# Editing a nanobody against an archaeal AMP-dependent ligase C-terminal domain-containing protein

Target sequence: MAIVKISCPHCEDAVFIEVTEEKGTYGARLKATVLPSDKARLRLFEEVLNDVLERHNGIAPPSIVVMEGSKRGLKQEFVRKTLNSYVNTGKLHIENGNVMR

Starting nanobody, numbered sequentially rather than by an antibody scheme: QVQLVESGGGLVQSGDSLRLSCTASGRGISNLILGWYRQAPGKRRELVADIYKDGRTHYADSVKGRFTISRDNTKDTVYLQMNSLKPEDTAVYYCNAFDLDDLAQYWGKGTQVTVSS

Structure prediction before any mutation:
């Protein structure tokens, strides 16, 4: 079993592939499973954030962003850290405990 | 947990200045967004000013050029310098902290500012 890192040819995201050996009709064969990349997670986070903000007229509780991110397969810790980073870099603002663009 | 205590409110005349202070306890303020909100009778609580970890500030349009927010992390204190006060500034002023690690909000009890004409 080996983990191989390659770049996505379309978005330049790193793709991590787990390679395992299985028996096949004509001998051993390799099976590959694609692992999520940081860019894919960030793109999904952006989509969640935009959807949540649209539903909440531009101002939403951060807990809703975390919950909706989790429903789409993002780890809650990742969503919280990304929200924090966006606030620290000015991509998001806080007003009355809510996030907004 | 963060506890916030305001001071410096009072009754002043139009054109006067006041300085509000808010001291935090429980944990240090270096990773907090600190701010001041106000609520006049019959109105919603509104953001007056806030100050971010990196020193970025935001002001309500109605106070730009007259009010200045600042923070002193060594004293766990945020200040609001209010110059050229107007009767429209009359409100209860609340200190606010937002903890970026917990995504949680904390409020002070408020201090009354009254500006007579």
């Amino acid at each position: 079993m080996a983990i191989v890192k390659i770049s996505c040819p379309h978005c330049e995201d790193a793709v991590f592939i787990e390679v395992t050996e299985e028996k096949g009709t004509y001998g051993a064969r390799l099976k590959a499973t694609v692992l999520p990349s940081d860019k894919a997670r960030l793109r999904l986070f952006e989509e969640v954030l935009n959807d949540v903000l649209e539903r909440h007229n531009g101002i939403a509780p951060p807990s809703i962003v975390v919950m909706e991110g989790s429903k789409r397969g993002l780890k809650q810790e990742f969503v919280r850290k990304t929200l924090n980073s966006y606030v620290n870099t000015g991509k998001l603002h806080i007003e009355n405990g809510n996030v907004m663009r | 947990q963060v506890q916030l205590v305001e001071s410096g409110g009072g009754l002043v005349q139009s054109g006067d200045s006041l300085r509000l202070s808010c001291t935090a306890s429980g944990r240090g303020i270096s990773n907090l967004i600190l701010g001041w909100y106000r609520q006049a009778p019959g109105k919603r609580r509104e953001l007056v000013a806030d100050i971010y970890k990196d020193g970025r500030t935001h002001y309500a349009d109605s106070v730009k050029g007259r009010f200045t927010i600042s923070r002193d992390n060594t004293k766990d204190t945020v200040y609001l310098q209010m110059n050229s006060l107007k009767p429209e500034d009359t409100a209860v002023y609340y200190c606010n902290a937002f903890d970026l690690d917990d995504l949680a909000q904390y409020w002070g009890k408020g201090t009354q500012v009254t500006v007579s004409s």

Every structure and outcome here comes from computer prediction, and none has been measured at the bench.

## 1. What do L100Y and Q105T do in CDR3?

The candidate scores far below the starting design, our first incumbent. Originally, Leu100 rests against target Val87 and hydrogen-bonds through its backbone to target Asn84, while Gln105 bonds to target Asn96 and Gly97. Tyrosine adds bulk and threonine shortens the reach, but the new complex is too uncertain to show which matters.

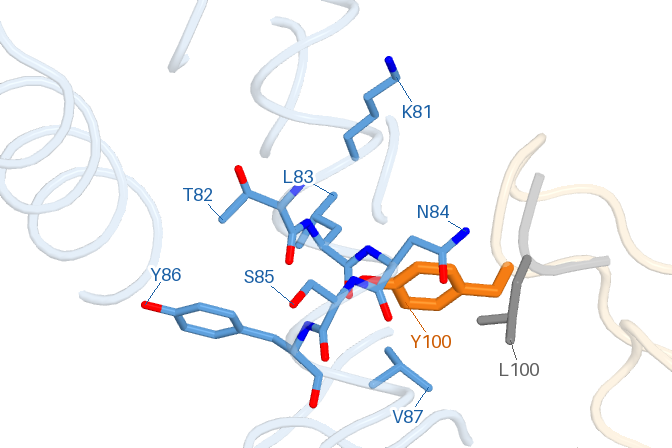
L100Y overlaid on the earlier pose near target Asn84 and Val87, with the old side chain gray, the new one orange and the target blue. Here and below, any dashes link polar atoms that lie close in one sampled model; only those that persist from model to model count as bonds in the text.

## 2. How do Y52K, H58R and L100F fare?

Together they are predicted to strengthen binding, and become the incumbent. In CDR3, Phe100 spreads across target Leu83, Asn84, Val87 and Ile94, a largely greasy patch that plausibly suits an aromatic ring.

In CDR2, Arg58 keeps histidine's contact with target His93, adding a salt bridge to Glu95 and a hydrogen bond to the Ile94 backbone. Lys52 gives up tyrosine's bond to that backbone and lies along target Val87 and Asn88. No single edit can claim the gain.

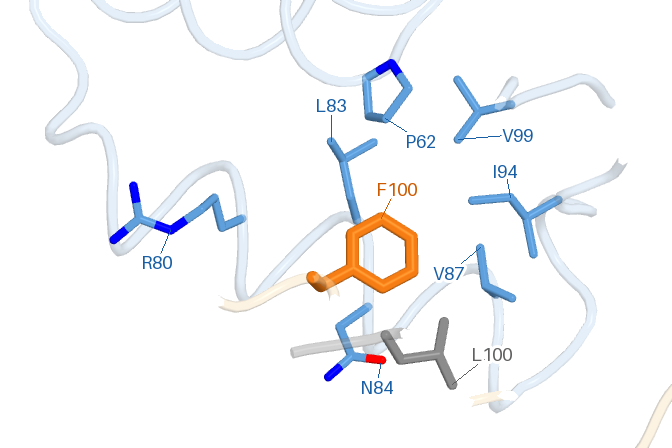
L100F beside target Leu83, Asn84, Val87 and Ile94.

## 3. What about D50F, K52R and F100M?

The predicted effect is strongly negative. In the incumbent, CDR2's Asp50 only grazes target Ile94, and Lys52 lies against target Val87. Both replacements are bulkier, while methionine removes the flat ring at 100. Crowding or lost packing could be responsible, though no reliable pose emerges.

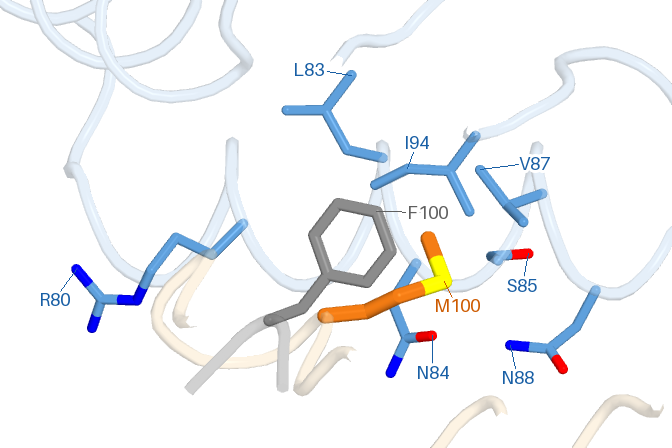
F100M overlaid on the earlier pose near target Leu83, Val87 and Ile94.

## 4. Where do I33V and F98Y lead?

This candidate scores above the incumbent and replaces it. CDR1's smaller Val33 keeps target Ile94 but lets go of Val87. CDR3's Tyr98 covers target Pro62, Ile94 and Gly97, just as phenylalanine does.

Nearby, Phe100 gains target Pro62 as Leu103 loses it, and the binder's Asp54 meets target Asn88. The interface may simply settle better; the edited residues' own contacts don't explain the gain.

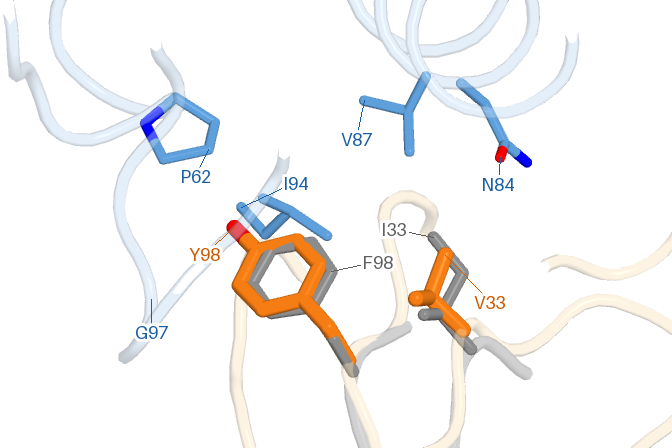
F98Y and I33V among target Pro62, Val87, Ile94 and Gly97.

## 5. What happens with N31G and K53Q?

Predicted binding is essentially unchanged, so the incumbent stays. Glycine removes CDR1's faint contact with target Asn84. CDR2's Gln53 keeps lysine's backbone bond to target Asn88 and adds a hydrogen bond to Asn84, while the binder's Phe100 slips off target Ile94. An extra hydrogen bond need not bring a net gain.

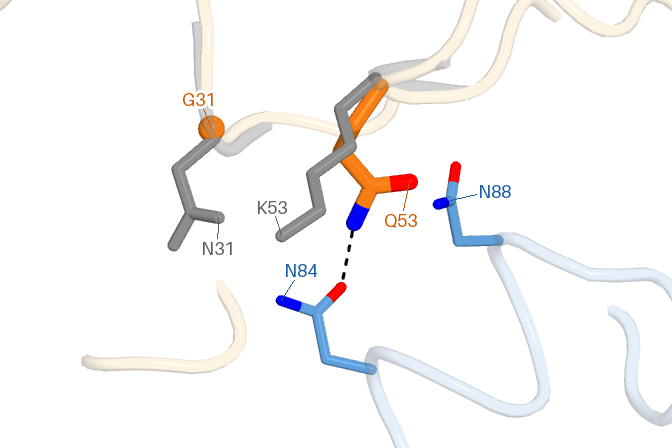
K53Q and N31G near target Asn84 and Asn88.

## 6. How does the binder take K52L, R58W and Y98L?

It is expected to be a much weaker binder, and cannot be placed with confidence. The edits remove the positive charge beside target Asn88, the salt-bridge partner of target Glu95 and the ring over target Pro62. Hydrophobic replacements may poorly suit the polar parts of this surface.

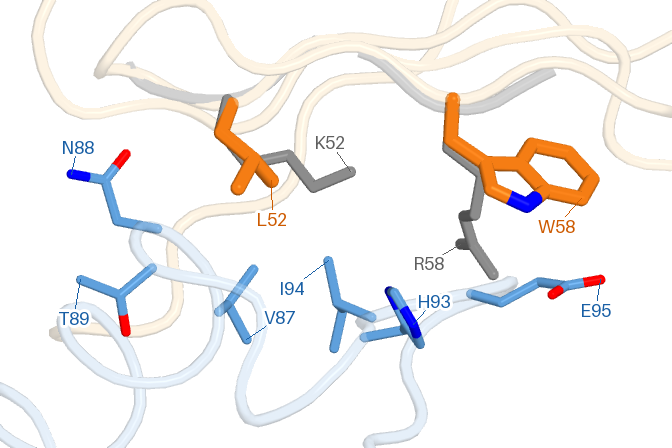
R58W and K52L overlaid on the earlier pose near target Val87, Asn88, His93 and Glu95.

## 7. What do K53S and R58N change?

The candidate scores about level with the incumbent, which remains. Ser53 keeps the backbone bond to target Asn88 and adds a side-chain bond to it. Asn58 only brushes target His93, losing arginine's links to Ile94 and Glu95. Either the changes offset each other, or the salt bridge matters less than it appears to.

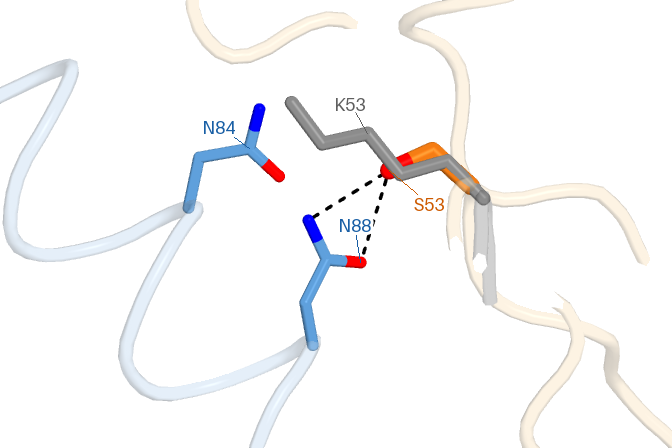
K53S near target Asn84 and Asn88.

## 8. What comes of R58Q, Y98D and L103P?

The combination is computed to be highly unfavorable, with no dependable pose. Glutamine drops the charge facing target Glu95, and aspartate puts a charge where Tyr98 covers nonpolar surface. Proline replaces CDR3's Leu103, which touches target Ser63, Val66 and Arg80, and may also distort the loop.

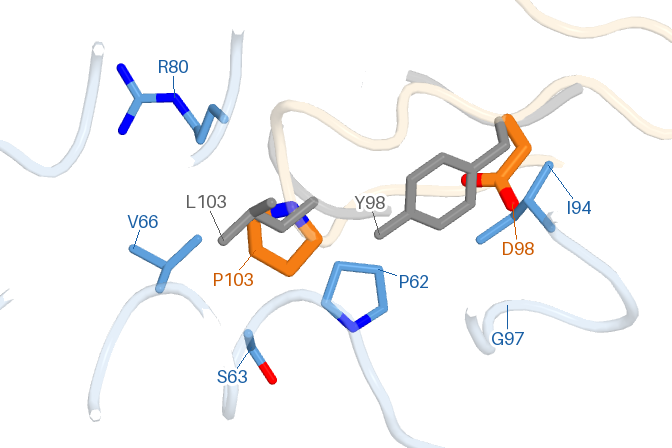
L103P and Y98D overlaid on the earlier pose near target Pro62, Val66, Arg80 and Ile94.

## 9. How do R56H, R58L and Q105Y compare?

They score far below the incumbent. In CDR2, His56 loses arginine's bond to the target's Asn88 backbone and its contact with Thr89. Leu58 hardly reaches target His93 and cannot pair with Glu95.

Tyr105 does bond to the target backbone at Asn96 and Gly97, but the binder's Val33 and Tyr98 lose contacts. The losses seem to outweigh anything tyrosine offers.

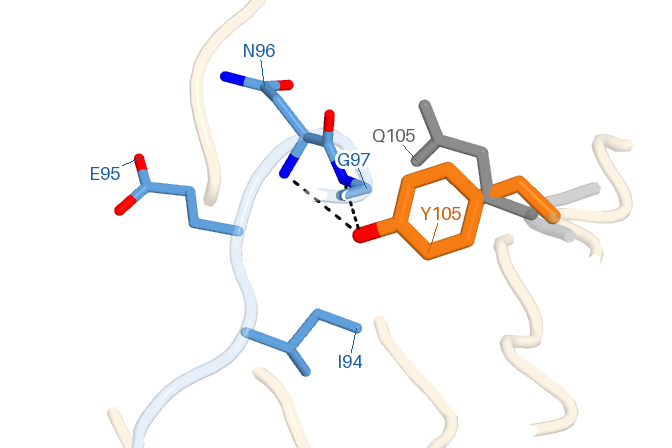
Q105Y beside target Asn96 and Gly97.

## 10. What if CDR2 takes D50N, K52D and K53H?

These edits are predicted to weaken binding sharply. Asn50 gains a hydrogen bond to the target's Ile94 backbone, while Arg58 loses its own. His53 bonds to target Asn88 through its side chain instead of its backbone. Short, acidic Asp52 scarcely reaches target Val87 and Asn88, suggesting that lysine's long chain is useful there.

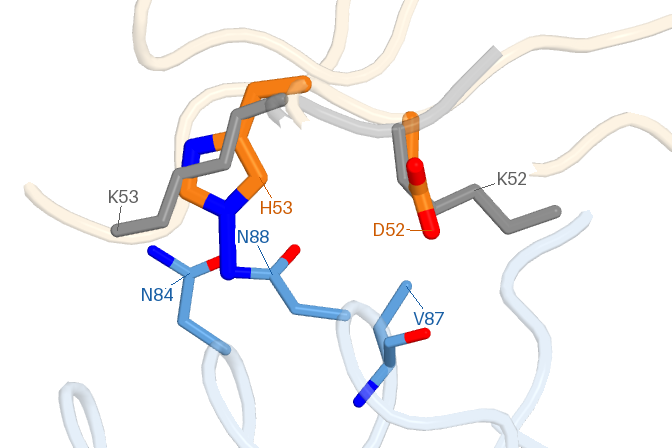
K53H and K52D near target Asn84, Val87 and Asn88.

## 11. What follows from Y98H, F100N and L103V?

The predicted effect is large and negative, leaving the docking uncertain. All three CDR3 side chains shrink, and two become more polar. Asparagine seems a poor substitute for the ring covering target Leu83, Val87, Ile94 and Val99, although its effect isn't isolated.

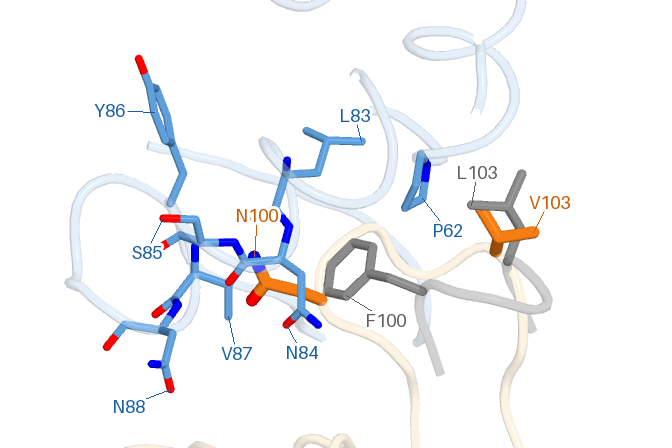
F100N and L103V overlaid on the earlier pose near target Pro62, Leu83 and Val87.

## 12. And D50E, F100V and Q105L?

This candidate falls far below the incumbent in the prediction, and its pose is unreliable. Glutamate lengthens an acid beside target Ile94, and valine offers less surface than Phe100. Leucine cannot make Gln105's side-chain hydrogen bonds to target Asn96 and Gly97. Any of these could contribute.

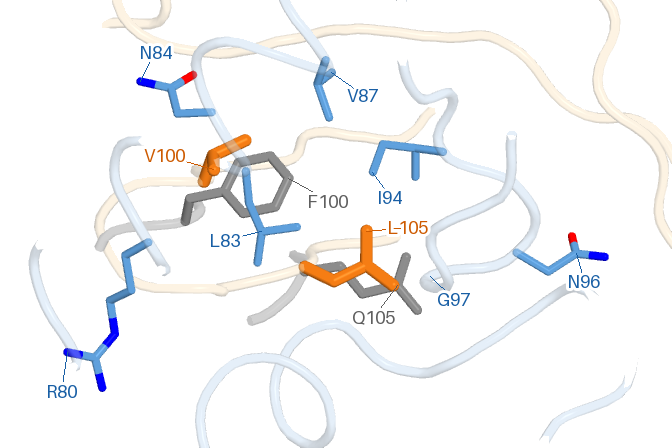
F100V and Q105L near target Leu83, Val87, Asn96 and Gly97.

## 13. What is the effect of V33L, R56K and L103A?

Binding is predicted to weaken greatly, and the model finds no convincing arrangement. Leucine changes the shape facing target Ile94, while lysine keeps Arg56's charge with fewer ways to hydrogen-bond near target Asn88. Alanine probably falls short of target Val66 and Arg80, which Leu103 reaches.

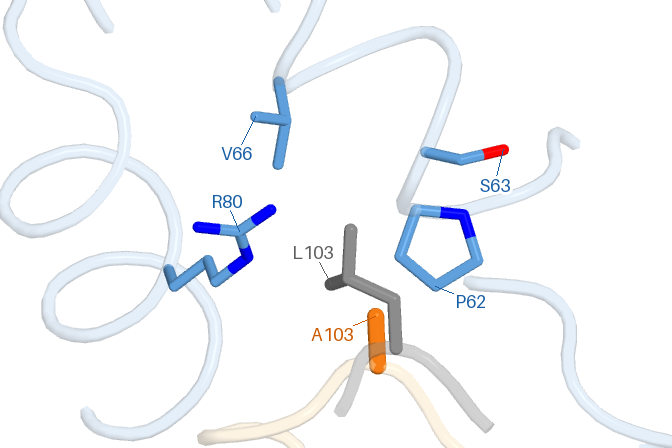
L103A near target Pro62, Ser63, Val66 and Arg80.

## 14. How do R56L and F100L play out?

The pair is computed to be very unfavorable, with no trustworthy pose. Leu56 cannot donate arginine's bond to the target's Asn88 backbone. Position 100 reverts to leucine, which covers less of the target in the starting design. That design docks with Leu100, so the reversion alone may not explain the result.

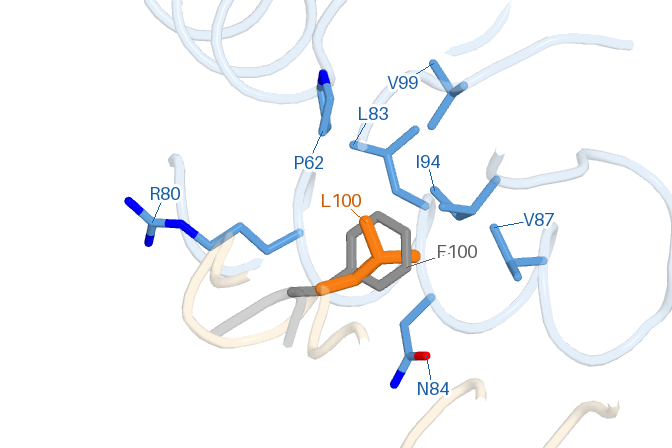
F100L near target Pro62, Leu83, Val87 and Ile94.

## 15. What do R58L and L103E bring?

The candidate is expected to be a far weaker binder, its placement unresolved. Leucine again removes the charge facing target Glu95. Glu103 might in principle pair with target Arg80, but it also brings an acid toward nonpolar Val66, which could be costly.

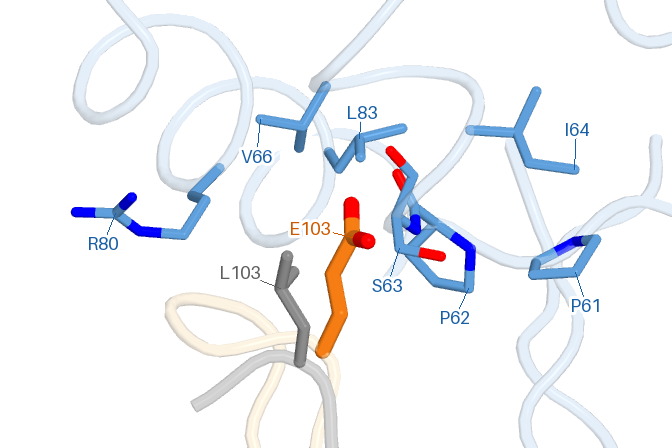
L103E overlaid on the earlier pose near target Ser63, Val66 and Arg80.

## 16. Where do V33T, K52H and D101E land?

They score well below the incumbent, without a credible complex. Threonine sets a hydroxyl near target Ile94, and histidine shortens the side chain lying along target Val87. Glutamate extends a CDR3 residue that only skims target Arg80. The contacts can't tell us which matters.

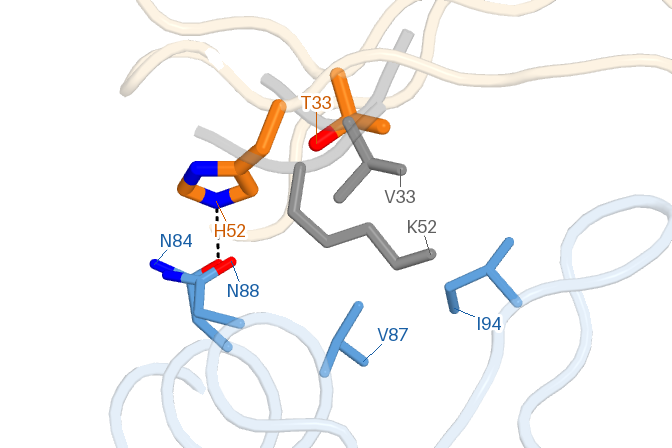
K52H and V33T near target Val87, Asn88 and Ile94.

## 17. What happens under N31M, R58I and Y98F?

The predicted effect is steeply negative. Met31 stays marginal to target Asn84, and Phe98 keeps tyrosine's partners. Ile58 still touches target His93 but loses the polar links to Ile94 and Glu95, while target Pro62 trades the binder's Phe100 for Leu103. Since asparagine is tolerated at 58 in candidate 7, the missing salt bridge is unlikely to be the whole explanation.

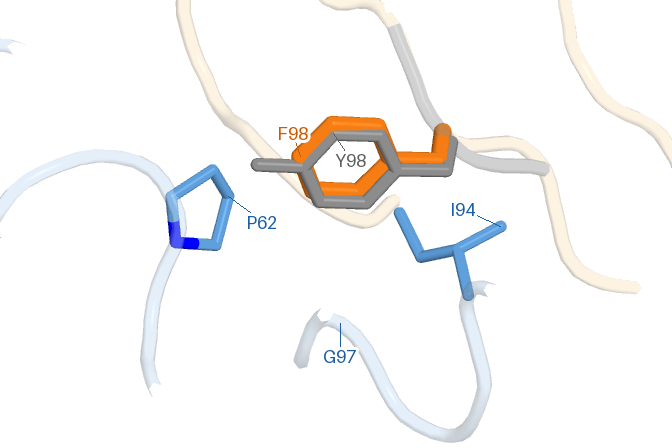
Y98F beside target Pro62, Ile94 and Gly97.

## 18. What do K53P, D54S and A104S do?

The candidate is predicted to strengthen binding and becomes the incumbent. Pro53 still touches target Asn88 but loses lysine's backbone bond. Ser54 now hydrogen-bonds to Asn88 through both backbone and side chain, where aspartate only leans against it. Proline may steady this CDR2 turn, though the edits aren't separated.

In CDR3, Ser104 makes no lasting contact, like the alanine it replaces. Asp101 gains a backbone bond to target Arg80, and Leu103 regains target Pro62.

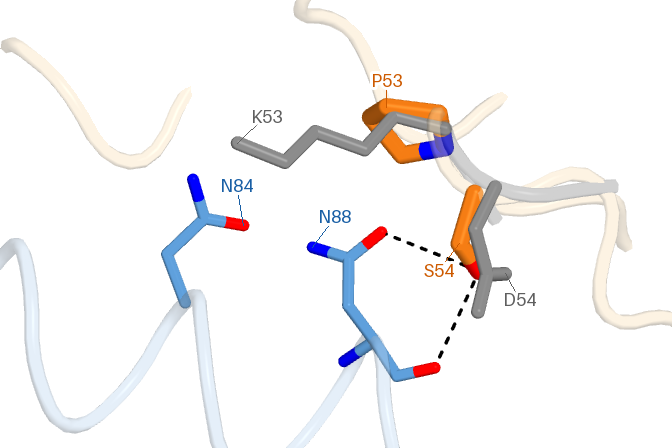
D54S and K53P near target Asn84 and Asn88.

## What does this target want?

The best design carries the edits of candidates 2, 4 and 18. It scores far above the start, with a confidently predicted interface.

Final sequence: QVQLVESGGGLVQSGDSLRLSCTASGRGISNLVLGWYRQAPGKRRELVADIKPSGRTRYADSVKGRFTISRDNTKDTVYLQMNSLKPEDTAVYYCNAYDFDDLSQYWGKGTQVTVSS

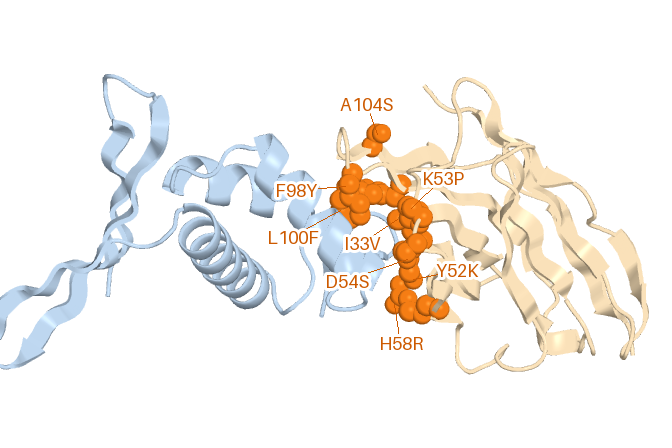
The final complex, with the target pale blue, the binder pale orange and side chains that differ from the start as orange spheres.

The predictions favor nonpolar cover for the target's patch around Pro62, Leu83, Val87 and Ile94: phenylalanine at binder position 100, an aromatic ring at 98, valine at 33 and leucine at 103.

Around that patch, they favor polar partners. Lys52, Pro53 and Ser54 fit around target Asn88, with Arg56 beside target Thr89 and Gly90. Arg58 pairs with target Glu95, though asparagine is tolerated alongside Ser53. Gln105 and framework Tyr37 meet the target's Asn96–Gly97 loop, and framework Leu47 rests against target Glu95. Position 53 accepts varied side chains.

Because edits come in groups, the warnings are inferences. The predictions argue against replacing Phe100 or Lys52, putting smaller or charged residues at 98 or 103, giving up arginine at 56, and placing hydrophobic side chains at 58.